Biochemist: A histidine on a strand lies within this binding site, in the company of hydrophobic side chains and several arginines. The target is a PTS EIIA type-2 domain-containing protein from Bacillota.

Its sequence is: MELQNLITNDTILIGLNVSNKEECLYKLVESLYKAGFVFDKKEYFDAVLSREKSGTTGIGFGFAIPHGKSKGVQKVGLAFARLDKPVDWQSLDGKPVEAVFMIAVPEESAGNEHLKILSELARKLMDDKFRNEVLSASSASQVVEILGKL

The starting minibinder, 66 residues long, is: SLSSSDIVALIFLAEVDPVIKNAAIDPYFEEYKAILVKLLDELIEKTTSERVRQKVIDAKNTLNSL

This is the structural model for those sequences.
């Protein structure tokens, strides 16, 4: 799975200003909609919220990986946001979130398609170098380039 | 204190449960089992909490028994 093929410049939001988790989630859903990965914002947003209610996606060290499988998703897509102000995500390490990767998967995909994407992201996010590069990126093009490494 | 690998492990353990529950009826089970076991092996090696590592080991063993 090559993560750089799932994301576009239009789904990369550097310097996103939001007040809470739900506002952040909505802005990312909106970016996926405008980029053509999502065709029904409410259907997909509700799926993401439902997943969050079953347990935090705050994976620690300032990162979250919200995700959802939905009939409102047209094709597998990835969005990224770096937040201007950290937002509480009830992360397991107690730290607020400052960077977010959102994973959108169509309902008709194999039942665990998101696990392939989450696994690849998890490998990268366990790497301090990858996390620091993503937090330091100054453009959407740099984020795409960082995702294509390794 | 938990490492980044410990936190990733705990989140992925929550994603493993539905794979286990649906093993008998999921036509893609063997594919997802292979992906999960490979990641769980990496997490066993990288986790720093003994309690978290044991949870990962237990999940791997359960998957392999199916």
């Amino acid at each position: 799975m090559e993560l750089q093929n799932l994301i576009t410049n239009d789904t990369i939001l550097i310097g996103l200003n939001v007040s809470n988790k739900e506002e952040c989630l909505y802005k990312l859903v909106e970016s996926l909609y405008k980029a053509g990965f999502v065709f029904d914002k409410k259907e997909y947003f509700d799926a993401v919220l439902s997943r969050e209610k079953s347990g935090t996606t705050g994976i620690g060290f300032g990162f979250a990986i919200p995700h959802g499988k939905s009939k409102g998703v047209q094709k597998v897509g990835l969005a990224f946001a770096r937040l201007d102000k950290p937002v509480d995500w009830q992360s397991l390490d107690g730290k607020p979130v400052e960077a977010v990767f959102m994973i959108a998967v169509p309902e008709e995909s194999a039942g665990n398609e998101h696990l392939k994407i989450l696994s690849e992201l998890a490998r990268k996010l366990m790497d301090d170098k990858f996390r620091n590069e993503v937090l330091s990126a100054s453009s959407a093009s740099q984020v795409v380039e960082i995702l294509g490494k390794l | 204190s938990l490492s980044s690998s410990d936190i990733v492990a705990l989140i992925f353990l929550a994603e493993v449960d539905p794979v286990i529950k649906n093993a008998a009826i999921d036509p893609y089970f063997e594919e997802y089992k292979a992906i999960l076991v490979k990641l769980l092996d990496e997490l066993i090696e990288k986790t720093t909490s003994e309690r978290v590592r044991q949870k990962v080991i237990d999940a791997k063993n359960t998957l392999n028994s199916l």

How should I read the effects of editing the binder?

Structural biologist: Every structure and outcome here is computed, and none has been confirmed by experiment. Each variant is built on the running best and compared with it.

Biochemist: What does Phe12Gln/Tyr32Thr do?

Structural biologist: It ranks about the same, so the start remains the running best. Phe12, on the binder's first helix, rests against the target's Leu118, Ser119 and Ala122, while Tyr32, on its second, meets target Asn112. Both replacements only graze the target, though binder Ile11 gains a contact with target Leu92 that may compensate.

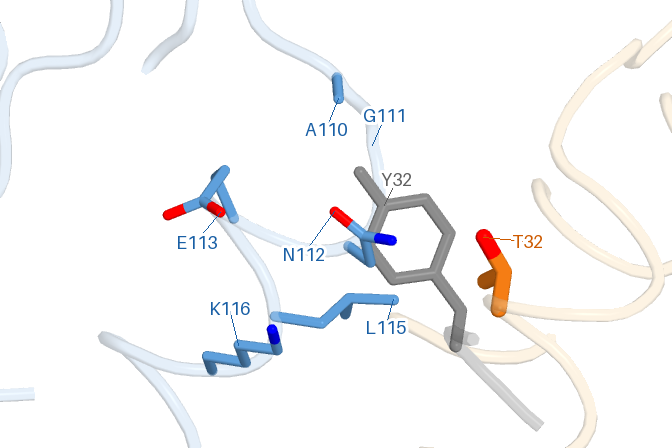
Tyr32Thr near target Asn112 and Leu115, with the old side chain gray, the new one orange and target residues blue. The close-ups each come from a single predicted structure, whose polar contacts are dashed; some don't hold up in repeat predictions, and the text doesn't count them.

Biochemist: And Ser4Ile/Lys38Asp?

Structural biologist: This pair is predicted to boost binding and is carried forward. On the first helix, Ser4 meets only target Phe61, whereas isoleucine also reaches Met126 and Arg131. On the second, Asp38 forms a salt bridge with target Arg123, replacing a like-charged lysine. Either added nonpolar surface or better charge matching could be responsible.

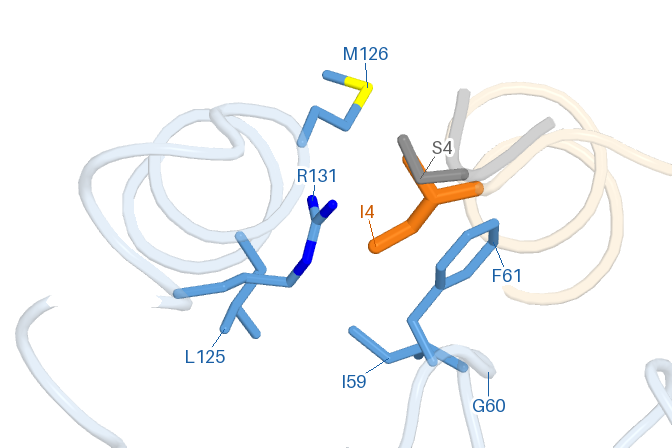
Ser4Ile beside target Phe61, Met126 and Arg131.

Biochemist: What about Leu39Asp/Lys46Tyr?

Structural biologist: The modelled interface deteriorates sharply, and both edits are dropped. In the running best, Leu39 lies against target Ser119 and Arg123, and Lys46 against target Met126. The variant cannot be placed reliably, so its contacts are unknown. Burying a charge in place of leucine is a plausible cause, but the edits are not separated.

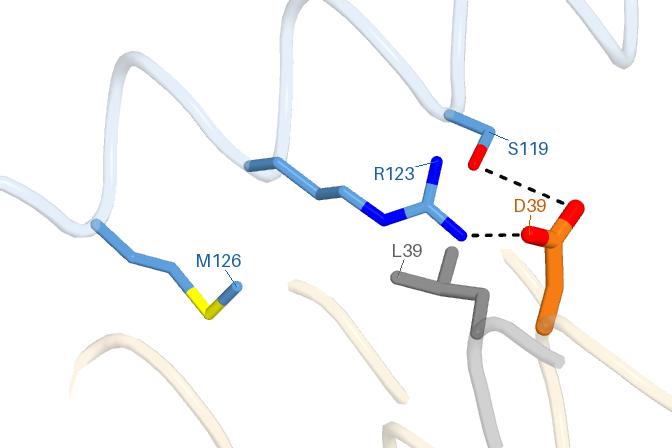
Leu39Asp with target Ser119, Arg123 and Met126.

Biochemist: How does Ile35Asp/Asp38Tyr fare?

Structural biologist: It ranks worse. Ile35, on the second helix, sits against target Leu115 and Lys116, while aspartate only brushes Lys116. Tyr38 gives up the salt bridge to target Arg123, and several other contacts disappear. A nearby opposite charge for Asp35 apparently cannot offset these losses.

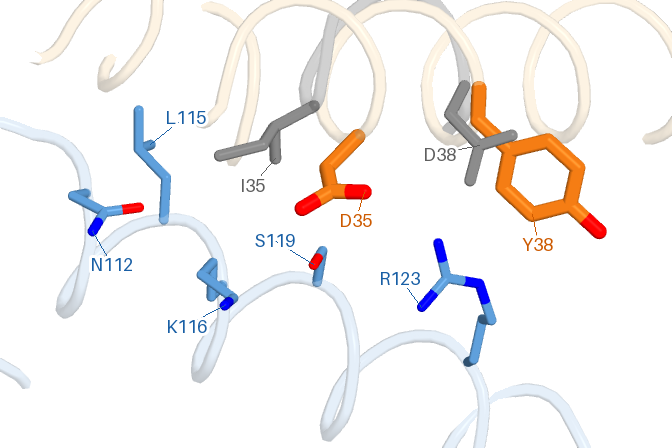
Ile35Asp/Asp38Tyr facing target Leu115, Lys116 and Arg123.

Biochemist: What happens with Tyr32Phe/Glu42Phe?

Structural biologist: That is expected to reduce affinity. Without its hydroxyl, binder residue 32 loses a hydrogen bond to the backbone of target Gly111, and it also leaves Leu115. Phe42 touches target Arg123 and Met126 but cannot keep glutamate's salt bridge to that arginine. Either polar loss could matter.

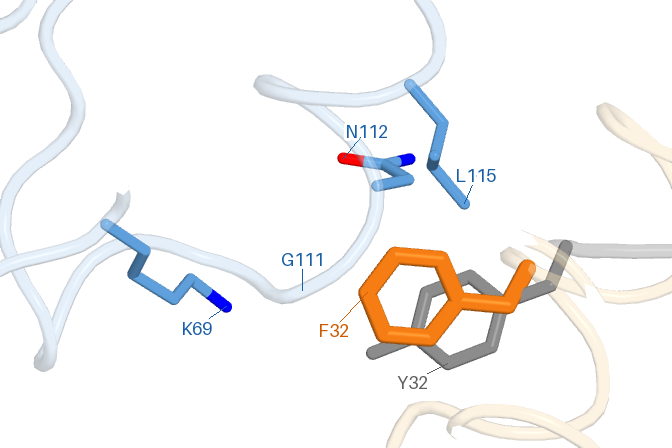
Tyr32Phe near target Gly111, Asn112 and Leu115.

Biochemist: And Asp38Ser alone?

Structural biologist: The ranking hardly moves, and Asp38 stays. Serine trades the salt bridge with target Arg123 for a hydrogen bond, suggesting that a small polar partner is enough here.

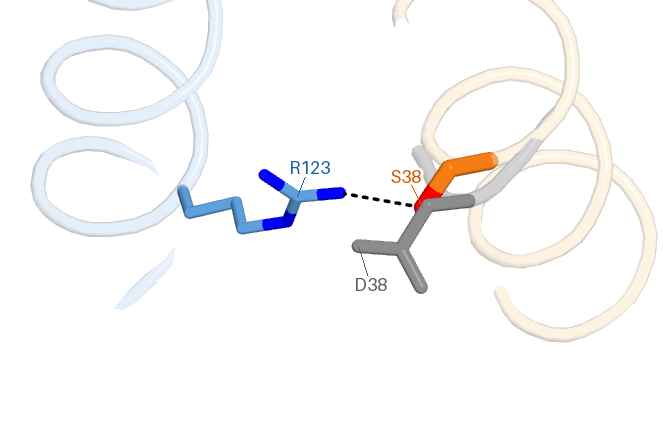
Asp38Ser beside target Arg123.

Biochemist: What of Ser5Asn/Glu15Arg?

Structural biologist: It is disfavored by the calculation. Glu15, on the first helix, forms a salt bridge with target Arg51, hydrogen-bonds to the strand histidine, His67, and leans on Leu118. Arginine keeps a bond to the histidine but brings positive charge close to Arg51. Repulsion is a likely cause, even as binder Asn5 settles against target Met126.

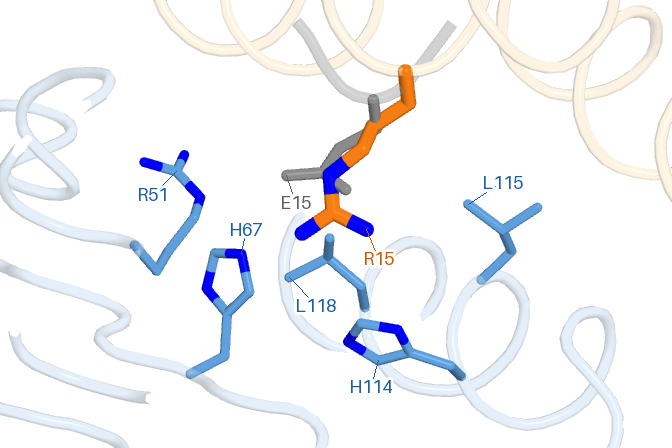
Glu15Arg among target Arg51, His67 and Leu118.

Biochemist: How about Leu36Lys/Leu39Phe?

Structural biologist: Predicted binding is essentially unchanged, so neither is kept. Lys36 still contacts target Leu115, presumably through its hydrocarbon stem. Phe39 retains target Ser119 and Arg123 and adds Met126, while the binder's Asp38 salt bridge and some packing elsewhere are lost. Gains and losses may cancel.

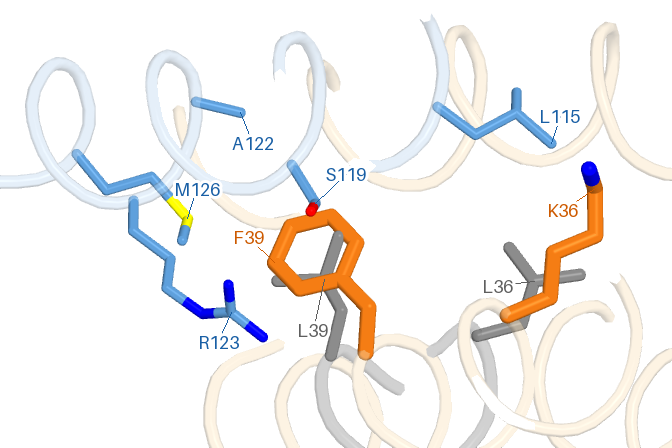
Leu36Lys/Leu39Phe against target Leu115, Ser119, Arg123 and Met126.

Biochemist: What does Ile11Glu do?

Structural biologist: It ranks level with the running best and is not adopted. Glutamate preserves this first-helix position's contact with target Ile59 and adds a salt bridge to Arg51. The cost of taking a carboxylate partly out of water may consume what the bridge provides.

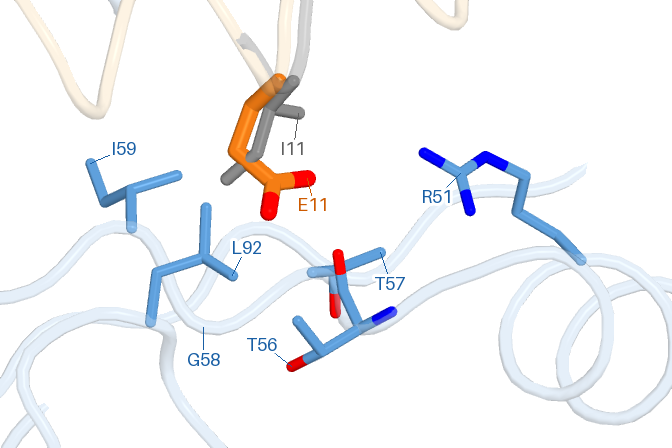
Ile11Glu near target Arg51 and Ile59.

Biochemist: And Ile4Leu/Glu15Arg?

Structural biologist: The pair is predicted to diminish binding. Leu4 meets the same target residues as isoleucine. Arg15 now hydrogen-bonds to target His114 and lies along Leu115 and Leu118, without glutamate's links to Arg51 and His67. Both variants carrying Arg15 rank worse, which points to the loss of glutamate, although neither isolates it.

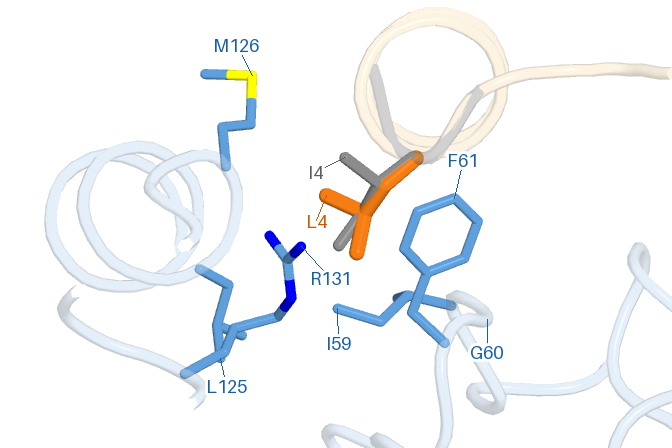
Ile4Leu beside target Phe61, Met126 and Arg131.

Biochemist: What about Glu42Asp?

Structural biologist: Expected affinity is about the same, and Glu42 remains. The shorter acid gives up packing against target Arg123 but keeps the salt bridge, and binder Asp38 gains a backbone hydrogen bond with that arginine. Side-chain length seems to be negotiable here.

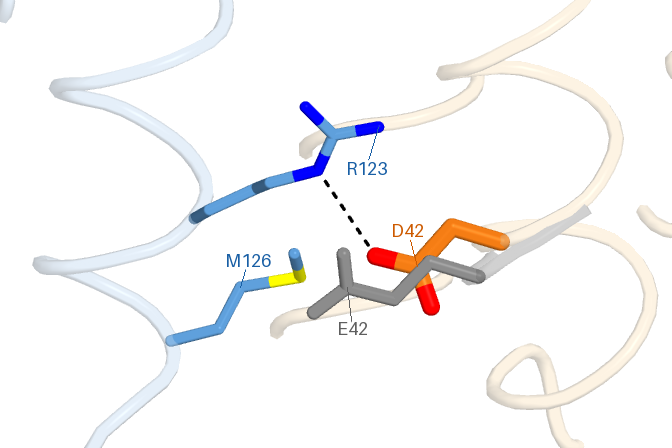
Glu42Asp with target Arg123 and Met126.

Biochemist: How does Ser3Val/Leu10Arg compare?

Structural biologist: It ranks worse. Ser3, in a loop, skims target Phe61, and valine makes no lasting contact. Arg10 rests on target Leu92 as leucine does. These local changes explain little, though contacts shift farther away, including loss of the hydrogen bond from binder Tyr32 to target Gly111.

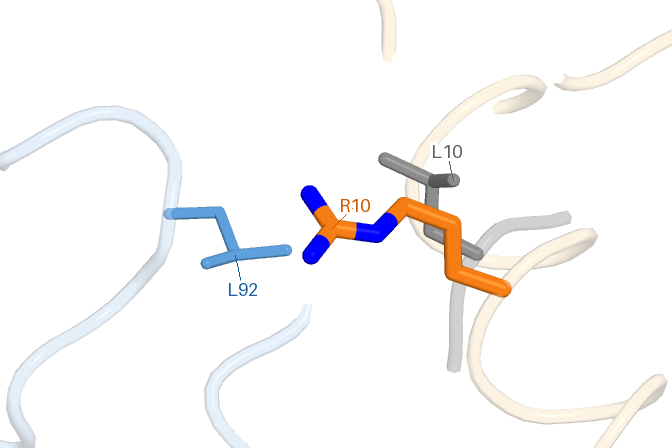
Leu10Arg beside target Leu92.

Biochemist: And Ile11Phe?

Structural biologist: The modelled interface improves, making this the running best. Phenylalanine keeps the contact with target Ile59 and extends to Ile65. As a lone edit it earns the credit, despite lost contacts at binder Leu10 and Lys46. The larger ring probably fills hydrophobic space that neither isoleucine nor glutamate reaches.

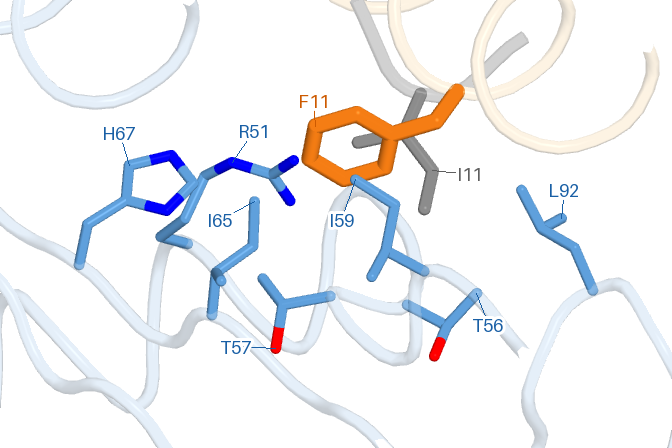
Ile11Phe among target Ile59, Ile65 and His67.

Biochemist: What comes of Ile4Pro/Ser49Asp?

Structural biologist: The calculation shows no clear preference, so neither edit is retained. Pro4 holds on to target Phe61 and Arg131 but not Met126, and binder loop position 49 has no stable target contact either way. Proline may be tolerated because it sits at the start of the helix, where its missing backbone hydrogen matters little.

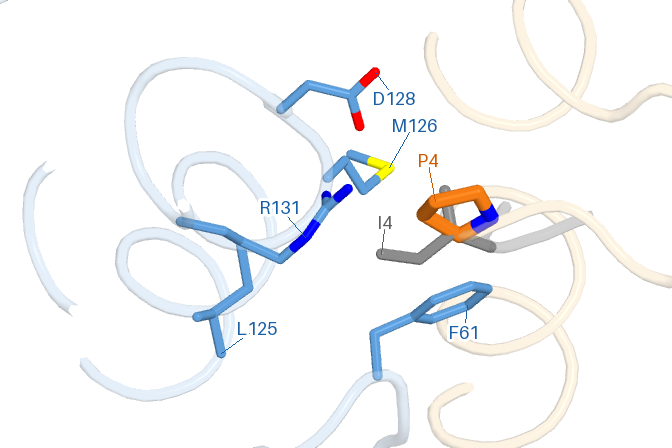
Ile4Pro near target Phe61, Met126 and Arg131.

Biochemist: What about Ser5Ala/Ala14Gln?

Structural biologist: It is expected to enhance affinity, and both edits join the running best. Binder position 5 only grazes target Met126 before and after. Ala14 has no consistent partner, but glutamine reaches from the first helix to a target loop, touching Gly55 and hydrogen-bonding to the backbone of Thr56. That bond may help, as may alanine's preference for helices at position 5.

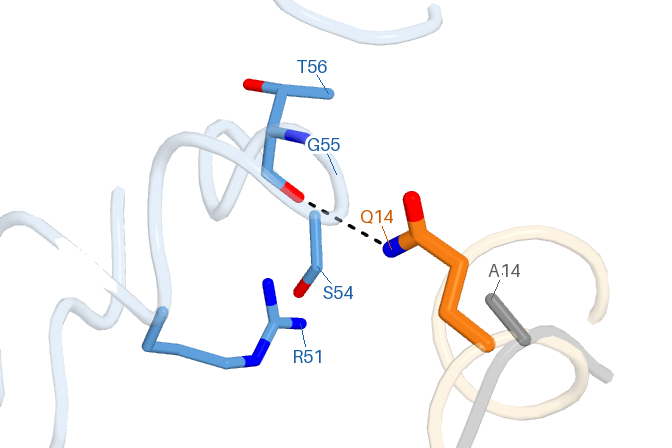
Ala14Gln beside target Gly55 and Thr56.

Biochemist: And Ile7Tyr/Tyr32Lys?

Structural biologist: This variant is favored by the calculation and becomes the running best. Tyr7 keeps isoleucine's target partners, Phe61, Leu92 and Asp93, and Lys32 keeps tyrosine's, Gly111, Asn112 and Leu115. Binder Lys46 also regains target Met126. With partners so similar, the contacts do not reveal which edit helps or why.

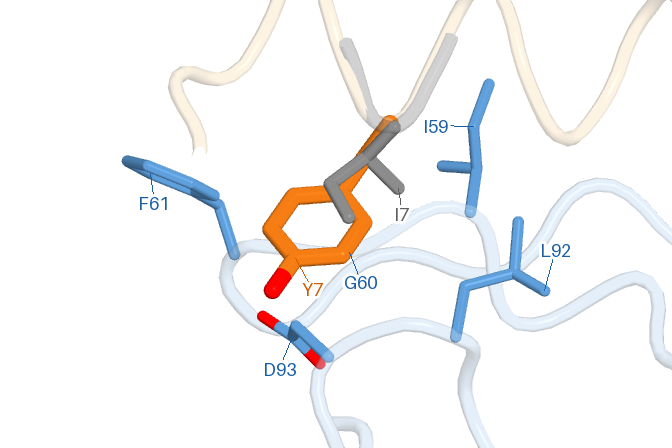
Ile7Tyr against target Phe61, Leu92 and Asp93.

Biochemist: How does Lys32Ile/Leu36Met do?

Structural biologist: The modelled interface deteriorates. Ile32 still meets target Gly111, Asn112 and Leu115, and Met36 meets Leu115 as leucine does, so the contacts offer no explanation. A branched side chain lacking a polar tip might suit this partly polar patch less well.

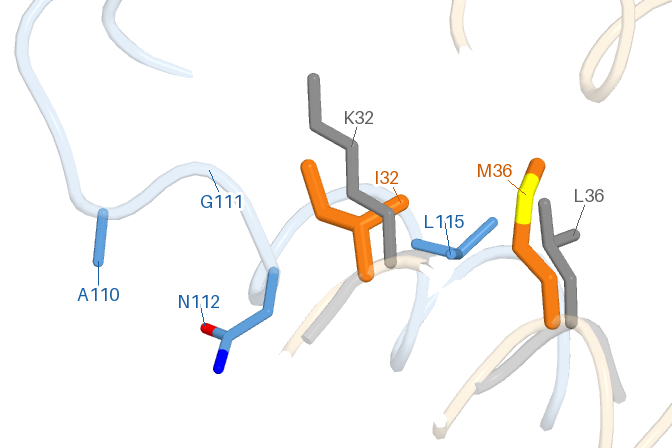
Lys32Ile/Leu36Met near target Gly111, Asn112 and Leu115.

Biochemist: What of Glu42Asp/Leu43Gly?

Structural biologist: Together they are predicted to diminish binding. Asp42 retains the salt bridge to target Arg123, but Gly43 loses leucine's contact with target Met126. Since Glu42Asp alone is neutral in an earlier background, glycine is the likelier cause: it removes nonpolar surface and tends to loosen helices.

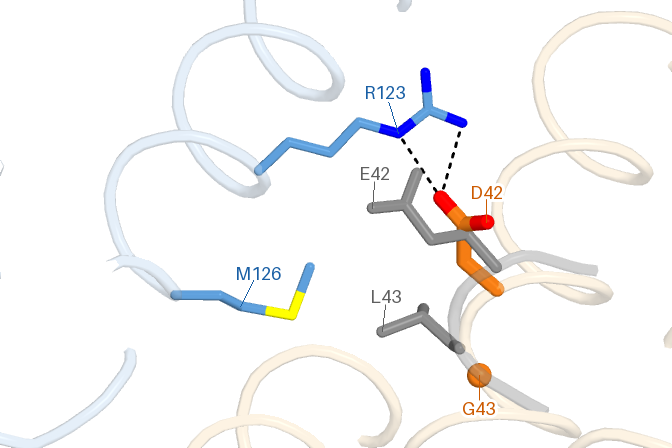
Glu42Asp/Leu43Gly facing target Arg123 and Met126.

Biochemist: And Lys32Ile/Asp38Met?

Structural biologist: It ranks worse and is set aside. Ile32 again keeps lysine's target neighbors, while Met38 loses hold of target Arg123, which both aspartate and serine engage. That loss could contribute, but Ile32 appears in two disfavored variants and may share the blame.

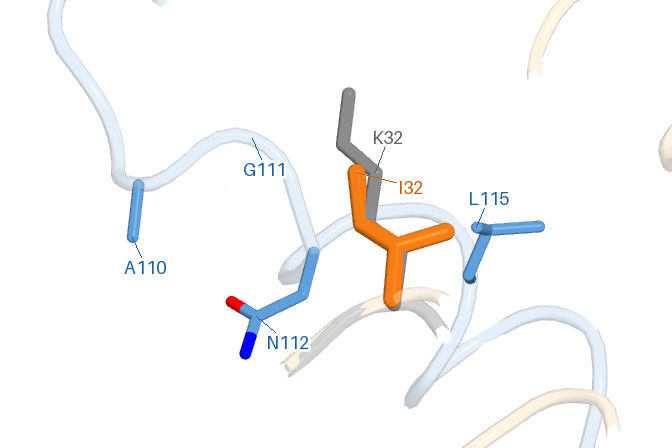
Lys32Ile beside target Gly111, Asn112 and Leu115.

Biochemist: Which design is best overall?

Structural biologist: The one carrying Ser4Ile/Ser5Ala/Ile7Tyr/Ile11Phe/Ala14Gln/Tyr32Lys/Lys38Asp. It ranks far better than the start, and its interface is predicted with confidence.

Its sequence is: SLSIADYVALFFLQEVDPVIKNAAIDPYFEEKKAILVDLLDELIEKTTSERVRQKVIDAKNTLNSL

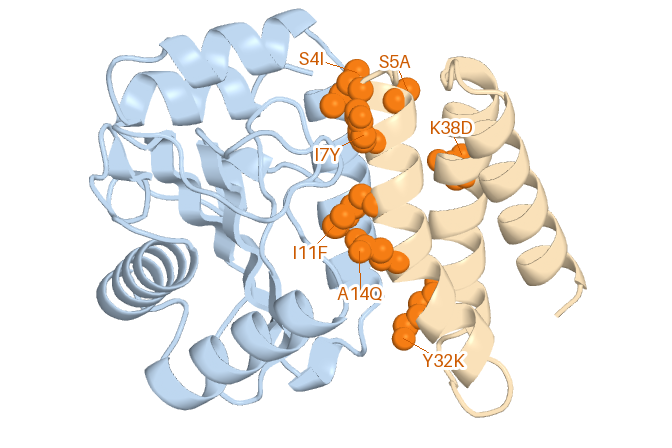
The whole final complex, with the target pale blue, the binder pale orange and side chains that differ from the start as orange spheres.

Biochemist: So what does this target want from a binder?

Structural biologist: The predictions favor two helices presenting a hydrophobic face with well-placed polar partners. On the first, the clearest preference is for phenylalanine at 11, against target Ile59 and Ile65. The favored design also has a nonpolar residue at 4 and tyrosine at 7 by target Phe61, glutamine at 14 for the backbone of target Thr56, and glutamate at 15 for target Arg51 and His67, though the evidence for those comes from paired edits.

On the second helix, the predictions favor hydrophobic side chains at 35, 39 and 43, along the target helix from Leu115 to Met126, and lysine at 32, in combination with Tyr7. Target Arg123 is well served by aspartate or serine at binder position 38 and either acid at 42.

They disfavor variants with arginine at 10 or 15, aspartate at 35 or 39, isoleucine at 32, glycine at 43, or bulky uncharged residues replacing the acids at 38 and 42. Each of those comes with a second edit, so its individual cost remains an inference.